# Designing a minibinder against a regulator of ribonuclease activity B domain

The target is a regulator of ribonuclease activity B domain-containing protein from Alphaproteobacteria.

Target sequence: MSDLPFDPDRLAEELAADADVVRALRDNGDVPAIVRPVDAHFVGEPATIAQLEGEVEALGWTIVEVNLEEDGYVTLSLQREQTTTDEALRTLTEDALRIEAAYDVSYDGWGTVAESGEAG

Starting binder sequence: SRAERIIRELRELAAANGLRSEITRYEDGPRPFLVVRVERLEEDGAVRELVGVAPPGALRWILDVVRRLVARR

A model of the two together, with the target as the first chain:
Amino acid sequence: MSDLPFDPDRLAEELAADADVVRALRDNGDVPAIVRPVDAHFVGEPATIAQLEGEVEALGWTIVEVNLEEDGYVTLSLQREQTTTDEALRTLTEDALRIEAAYDVSYDGWGTVAESGEAG
Amino acid sequence: SRAERIIRELRELAAANGLRSEITRYEDGPRPFLVVRVERLEEDGAVRELVGVAPPGALRWILDVVRRLVARR
């Protein structure tokens, strides 16, 4: 059982945003039980992101992109294998908000590719 | 804008590979996001190659996913 060291209002806000993205996935044929790469994105100051970069694999993530933006902020894109079931996405969102709170970064949402189960 | 350039690059990449692409923006909710659809046109209809969802700030990531898709074909 994990502690929840993040703002409950932040969670409610992000879960509402998740519902919109989930509707789009389902409307586009996504089969939620299929395991696929799911990405979470974080924005922060270079030093702040660098600290997070050093710890994310221990937290269960793979780094897939680090992008220095022209405004001087860094976008860090993390990936892990999971489903898009409501339960799995709630856990992803809670984990992302723990990162946001612990590292003083801004969680910028999640993304993935819809999985229909058809041979590609 | 930067987002417009990336969208144009994604459309050009899809077109160069015989694919149709469509990007829909959803900005009315608490967090804006994009839906990217990539399809191959065949005689009996479109065949879905990829549907991705992403925040607007991660649009380059989606382009990179499409690049990998077309490189494997």

Every structure here is a prediction, and all statements about binding are inferred from those models rather than measured.

## 1. Val51Pro

Val51Pro makes the modelled interaction much weaker, so the starting binder remains the working design. Val51, in the binder's third strand, lies against target Asn28 and Ala114 and forms a main-chain hydrogen bond with Ala114. Proline keeps that bond but loses the packing against Ala114, and binder Val53 loses its packing against target Thr112. Proline's constrained backbone probably suits this strand pairing poorly.

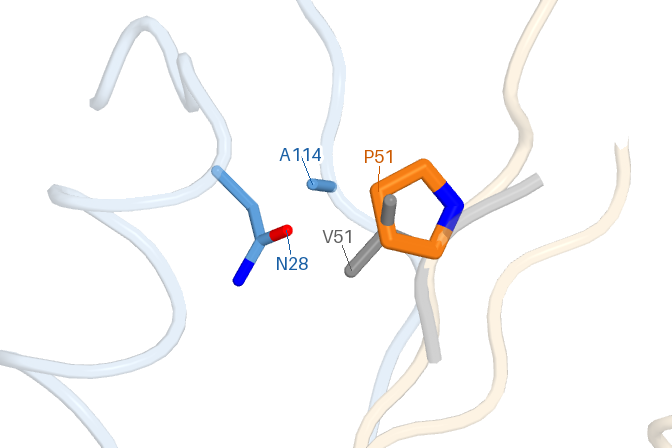
Val51Pro beside target Asn28 and Ala114, with the old side chain gray, the new one orange and target residues blue. In every panel, a dashed line is a polar contact in that particular model; only those that persist from model to model count as bonds in the text.

## 2. Pro30Leu

Pro30Leu is predicted to be harmless, but brings no gain and is not kept. In this binder loop, proline rests on Ala16 and Ala17 of a target helix, while leucine reaches only Ala16. The Ala17 contact appears dispensable.

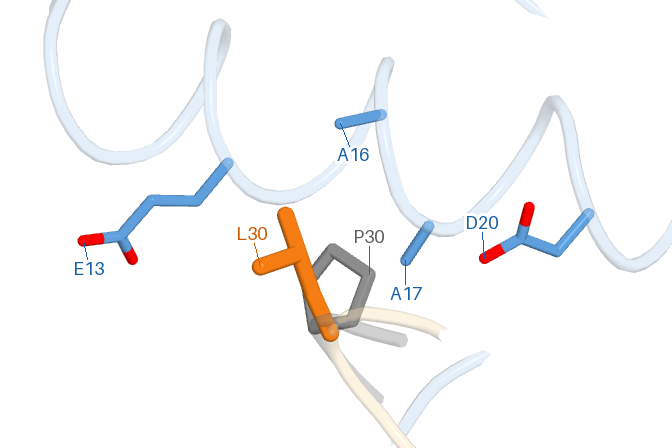
Pro30Leu with target Glu13, Ala16, Ala17 and Asp20.

## 3. Val51Asp

With Val51Asp, computed binding goes down, and valine stays. Aspartate preserves the contact with target Asn28 and the main-chain bond to Ala114, but no longer packs against Ala114. A carboxylate is likely a poor substitute for valine's methyl groups here, and aspartate also favors strands less.

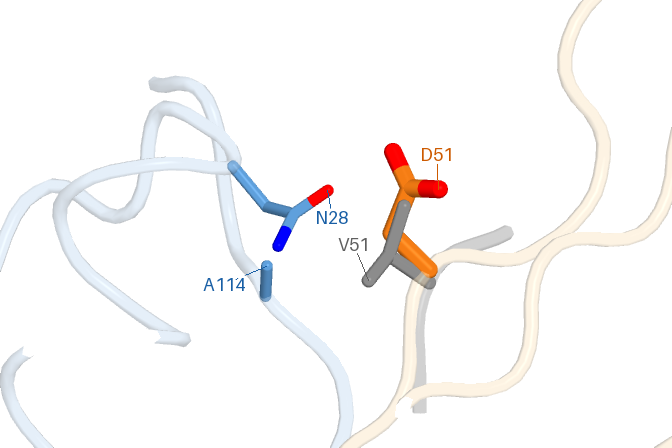
Val51Asp with target Asn28 and Ala114.

## 4. Phe33Met and Val53Tyr

The design combining Phe33Met and Val53Tyr ranks far lower and is dropped. Phe33, in the binder's second strand, covers Asp20, Val21 and Ala24 on the target helix; methionine reaches only Val21.

Val53, in the third strand, fits between target Val21 and Leu25 on the helix and Gly111 and Thr112 on a strand. Tyrosine keeps the main-chain bond to Thr112, but its side chain gives up the strand contacts and lies along the helix, hydrogen bonding to Asn28 and the Ala24 backbone. Either change in packing could be responsible.

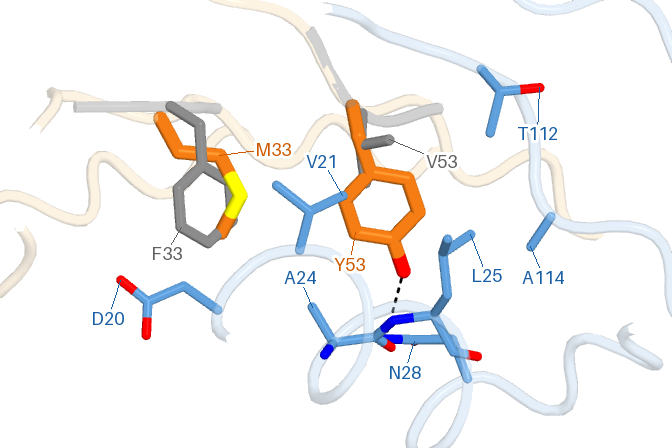
Val53Tyr and Phe33Met with target Asp20, Val21, Ala24, Leu25, Asn28, Thr112 and Ala114.

## 5. Phe33Ala

Phe33Ala sends computed binding sharply down and is rejected. Where the ring covers target Asp20, Val21 and Ala24, alanine only grazes Val21. Binder Leu50 also loses target Val113, and binder Asp28 comes close to the like-charged target Asp20. This single mutation suggests that position 33 needs substantial bulk against the helix.

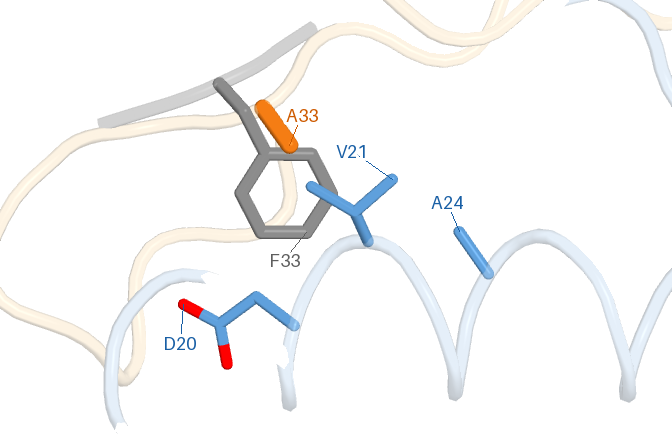
Phe33Ala with target Asp20, Val21 and Ala24.

## 6. Phe33Glu and Leu50Arg

Together, Phe33Glu and Leu50Arg rank far below the working design, which stands. The binder can no longer be placed reliably, so there are no new contacts to interpret. Both mutations put charge where a hydrophobic side chain meets the target: Phe33 at the helix and Leu50, in the third strand, at Val113. Glutamate near target Asp20 is a plausible liability, but the two effects cannot be separated.

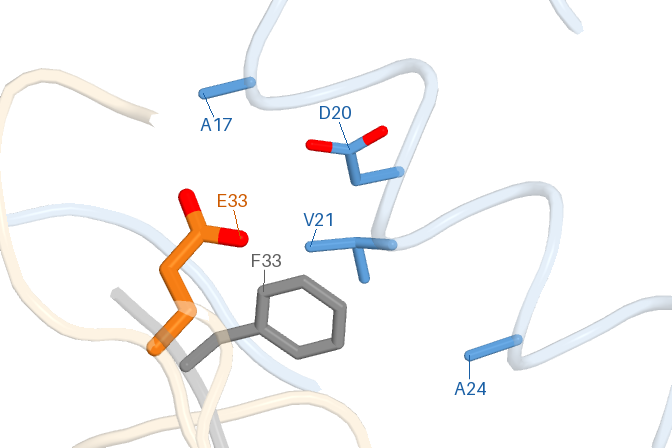
Phe33Glu with target Ala17, Asp20, Val21 and Ala24.

## 7. Val51Tyr

The modelled interaction gets weaker with Val51Tyr, and the mutation is set aside. Tyrosine retains valine's contacts with target Asn28 and Ala114, extends to Ala24 and Leu25, and hydrogen bonds to Asn28 and the Ala24 backbone. These added contacts do not explain the decline. Perhaps the site prefers a compact side chain branched at the beta carbon.

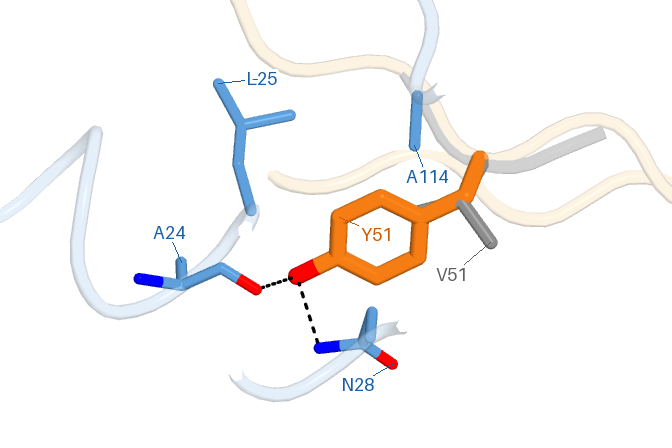
Val51Tyr with target Ala24, Leu25, Asn28 and Ala114.

## 8. Phe33Leu and Arg37Asn

Phe33Leu with Arg37Asn leaves computed binding essentially level, and neither is adopted. Leucine still covers target Asp20 and Val21, while binder Val53 picks up the vacated Ala24. Further along the second strand, asparagine loses Arg37's hydrogen bond to target Asn28. Binder Leu50, Val53 and Pro55 also shed packing against target Val113, Thr112 and Gly109, respectively. A sizeable aliphatic group thus seems adequate at 33, at least in this pairing.

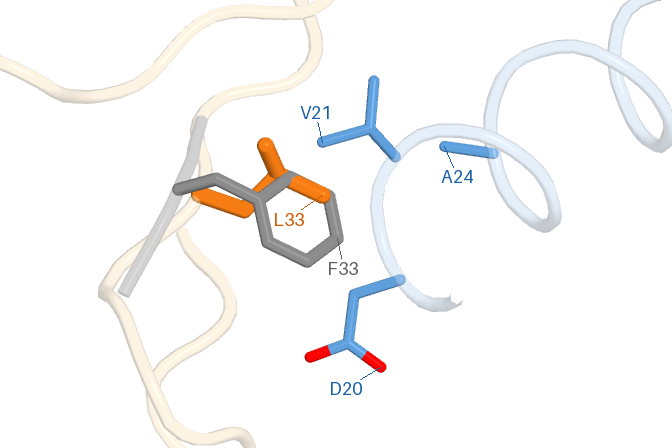
Phe33Leu with target Asp20, Val21 and Ala24.

## 9. Phe33His

Phe33His is predicted to be harmful, so phenylalanine remains. Histidine touches target Asp20 and Val21 but misses Ala24. Elsewhere, binder Arg31 gains target Ala17, Pro30 loses target Ala16, and Arg2 loses its salt bridge to target Glu69. Since leucine reaches the same helix residues without an evident penalty, histidine's polarity is a likelier problem than its reach.

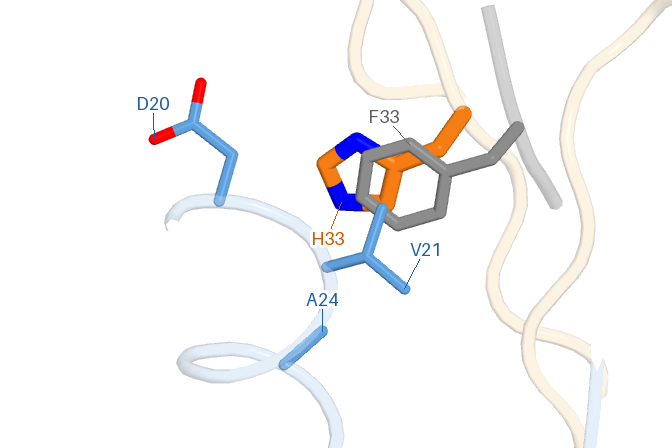
Phe33His with target Asp20, Val21 and Ala24.

## 10. Val51Ile

Val51Ile ranks alongside the working design without replacing it. Isoleucine reproduces valine's packing against target Asn28 and Ala114, as well as the main-chain bond. This supports a preference for a beta-branched hydrophobe, with no apparent benefit from the extra carbon.

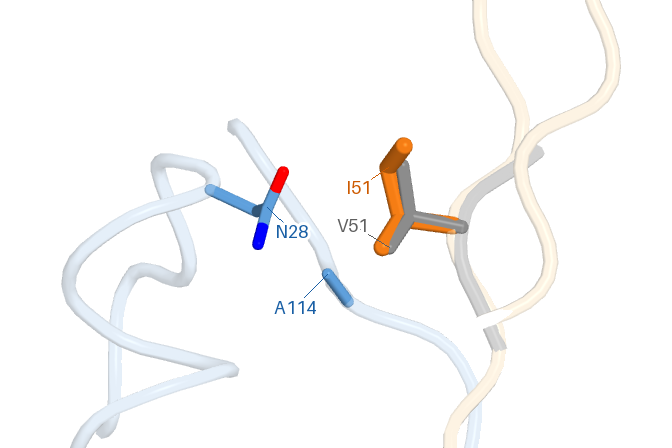
Val51Ile with target Asn28 and Ala114.

## 11. Gly29Tyr and Leu50Asn

Computed binding goes down for Gly29Tyr plus Leu50Asn, and both are discarded. Binder Gly29, in a loop, only brushes target Asp20. Tyrosine makes fuller contact there, but neighboring Pro30 comes away from target Ala16 and Ala17. Meanwhile, asparagine gives up Leu50's contact with target Val113. The cost could lie in the altered loop, the polar residue at 50, or both.

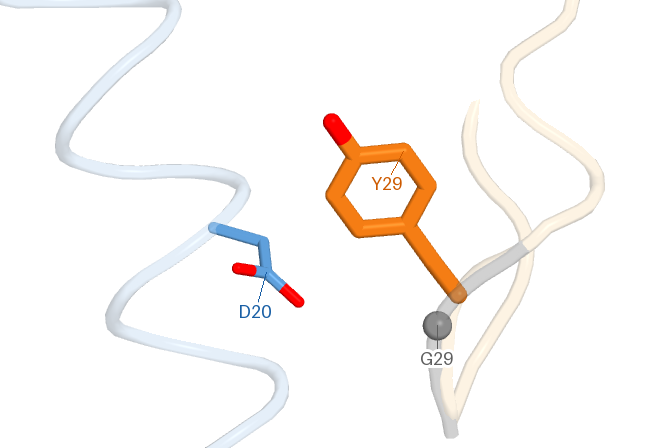
Gly29Tyr with target Asp20.

## 12. Val51Arg

The Val51Arg design ranks lower and is not carried forward. Arginine adds a hydrogen bond to target Asn28 and keeps the main-chain bond to Ala114, but loses the packing against Ala114. Binder Val53 also loses its packing against target Thr112. As with tyrosine, bonding to Asn28 apparently cannot make up for valine's compact fit.

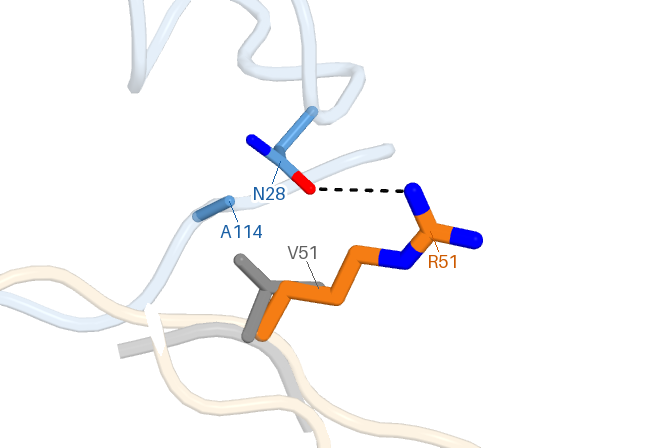
Val51Arg with target Asn28 and Ala114.

## 13. Arg48Tyr

Arg48Tyr makes no appreciable difference to computed binding, so the working design is unchanged. Arg48, in the binder's third strand, makes only glancing contact with target Asn28, and tyrosine finds no consistent partner. The position looks peripheral.

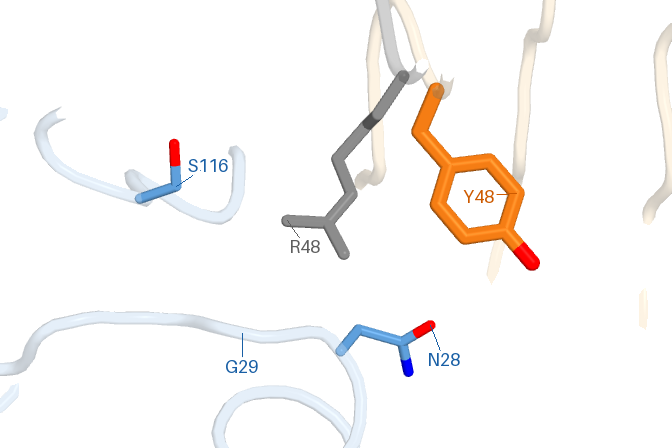
Arg48Tyr with target Asn28, Gly29 and Ser116.

## 14. Arg48Asp and Leu50Val

Arg48Asp and Leu50Val are predicted to be harmless as a pair, though neither is retained. Aspartate loses the marginal contact with target Asn28, and the shorter valine only just reaches target Val113. This end of the binder strand seems to tolerate both a charge reversal and a smaller hydrophobe.

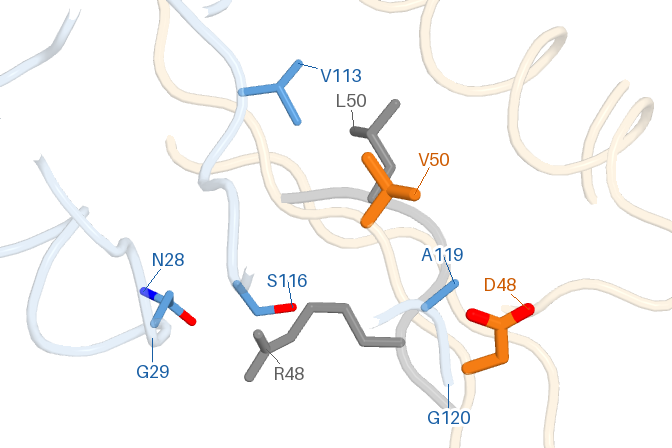
Leu50Val and Arg48Asp with target Asn28, Gly29, Val113, Ser116, Ala119 and Gly120.

## 15. Val53Thr and Pro55Asp

With Val53Thr and Pro55Asp, the modelled interaction becomes far weaker, and the pair is rejected. Threonine keeps the main-chain bond to target Thr112 but packs only against Leu25, losing Val21, Gly111 and Thr112. In the following binder loop, Pro55 rests on target His41, Gly109 and Trp110, whereas aspartate retains only Gly109. Adding polarity to this closely packed stretch is probably costly, though each mutation's share is unknown.

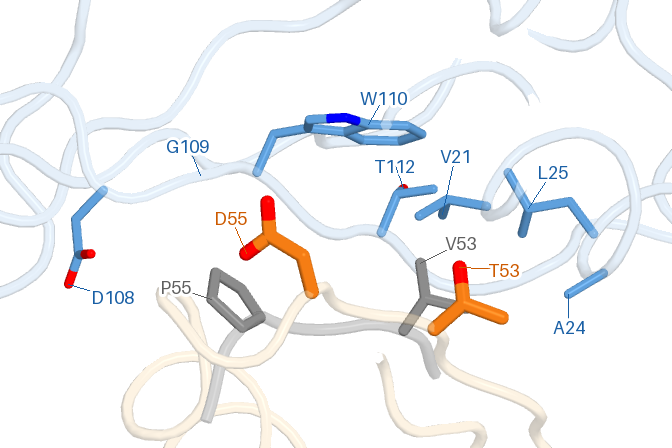
Val53Thr and Pro55Asp with target Val21, Ala24, Leu25, Asp108, Gly109, Trp110 and Thr112.

## 16. Arg31Leu and Arg60Glu

Arg31Leu combined with Arg60Glu holds its rank, and the working design stays. From its binder loop, Arg31 forms salt bridges with target Glu14 and Asp108, bonds to the Tyr107 and Asp108 backbone, and lies along Asp108 and Gly109. Leucine trades all of this for contact with target Ala17.

In the binder's second helix, Arg60 skims target Glu65, and glutamate skims Glu65 and Asn67; adjacent Trp61 gains target His41. The contacts do not readily explain the neutral result, although Arg31's exposed bonds may be offset by its closeness to the positively charged target Arg10.

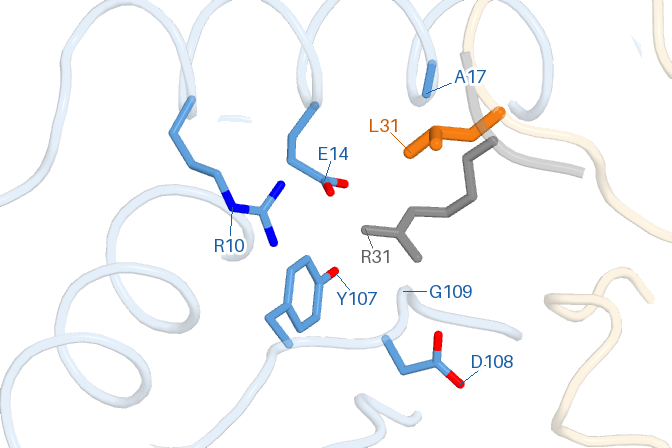
Arg31Leu with target Arg10, Glu14, Ala17, Tyr107, Asp108 and Gly109.

## 17. Trp61Arg

With Trp61Arg, computed binding goes up, and this becomes the working design. Trp61, in the binder's second helix, hydrogen bonds to target Asp39 and lies against Asp39 and Thr112. Arginine gives up Thr112 but stays against Asp39, now forming a salt bridge. A flexible, positive side chain probably complements this acidic part of the target's sheet better than a neutral indole.

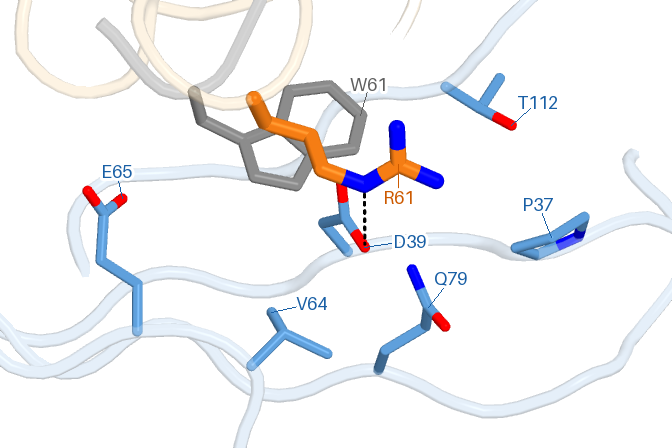
Trp61Arg with target Pro37, Asp39, Val64, Glu65, Gln79 and Thr112.

## 18. Ala54Tyr and Ala58Leu

Added to the Arg61 design, Ala54Tyr and Ala58Leu make the modelled interaction stronger, and both join the working design. Ala54, in the binder's third strand, hardly reaches target Trp110 and Gly111; tyrosine lies across Gly111 and Thr112. In the nearby loop, Ala58 touches only target His41, while leucine spreads over Asp39, Ala40, His41 and Trp110.

The binder neighbors adjust: Val53 trades packing against target Gly111 and Thr112 for Ala24, and Pro55 leaves His41 for further contact with Trp110. The larger side chains likely fill spare room over the sheet, but neither can be credited alone.

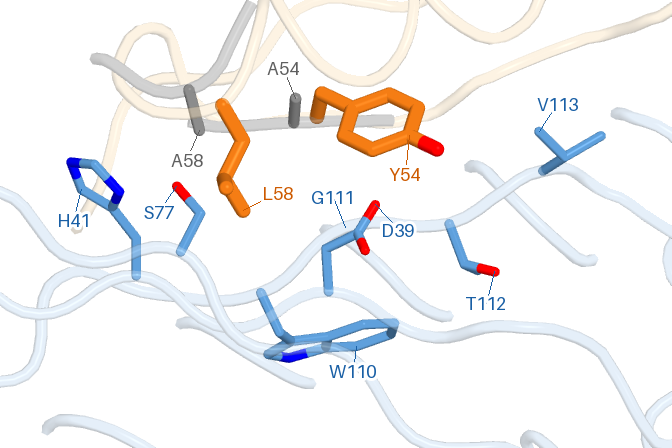
Ala58Leu and Ala54Tyr with target Asp39, His41, Ser77, Trp110, Gly111, Thr112 and Val113.

## 19. Gly18Asp

Gly18Asp has no real effect on computed binding and is left out. Neither glycine nor aspartate makes a lasting contact with the target from this binder loop, which fits the unchanged ranking.

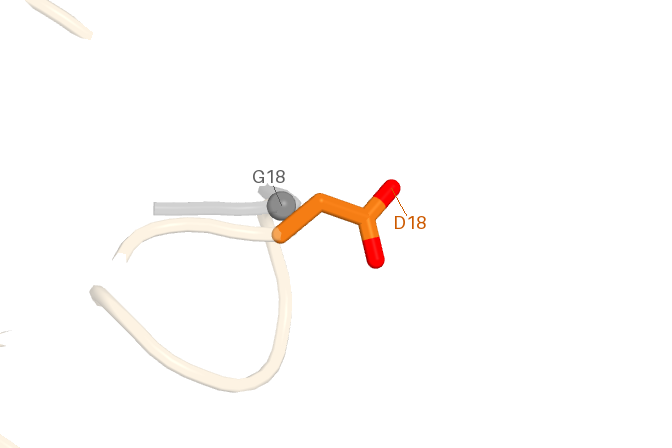
Gly18Asp, with no target residue near enough to be drawn.

## What this target wants from a binder

The best design is design 18, carrying Ala54Tyr, Ala58Leu and Trp61Arg. It ranks far above the start, and its interface is predicted with confidence.

Final binder sequence: SRAERIIRELRELAAANGLRSEITRYEDGPRPFLVVRVERLEEDGAVRELVGVYPPGLLRRILDVVRRLVARR

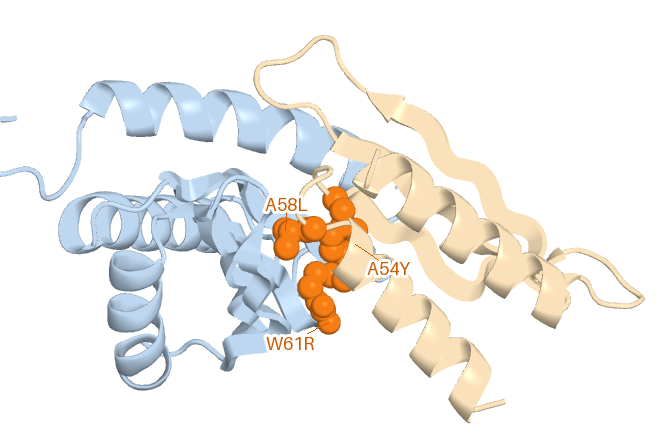
The final complex, with the target pale blue, the binder pale orange and side chains that differ from the start as orange spheres.

The predictions favor a binder strand that pairs with the target's backbone, from binder Val51 to target Ala114 and from binder Val53 to target Thr112. Position 51 does best with valine or isoleucine, while proline, aspartate, tyrosine and arginine all rank lower. Val53 and Pro55 look worth preserving, although they are only changed in paired mutations. Against the target helix at Asp20, Val21 and Ala24, binder position 33 needs a large hydrophobe, phenylalanine or possibly leucine.

Over the target's sheet, the models favor Tyr54 and Leu58 together, covering Asp39 to His41 and Trp110 to Thr112. They also favor positive charge at binder position 61, near target Asp39 and Glu65. In the final model, Arg61 lies against Asp39 and Val64, and its salt bridge is with Glu65, which binder Arg2 and Arg60 also engage.

Binder positions 18, 30 and 48 appear permissive, and the polar contacts of Arg31 and Arg37 can be lost in the combinations tested. The predictions argue against shrinking position 33, making the hydrophobic center polar, or trading a compact fit for extra hydrogen bonds to target Asn28.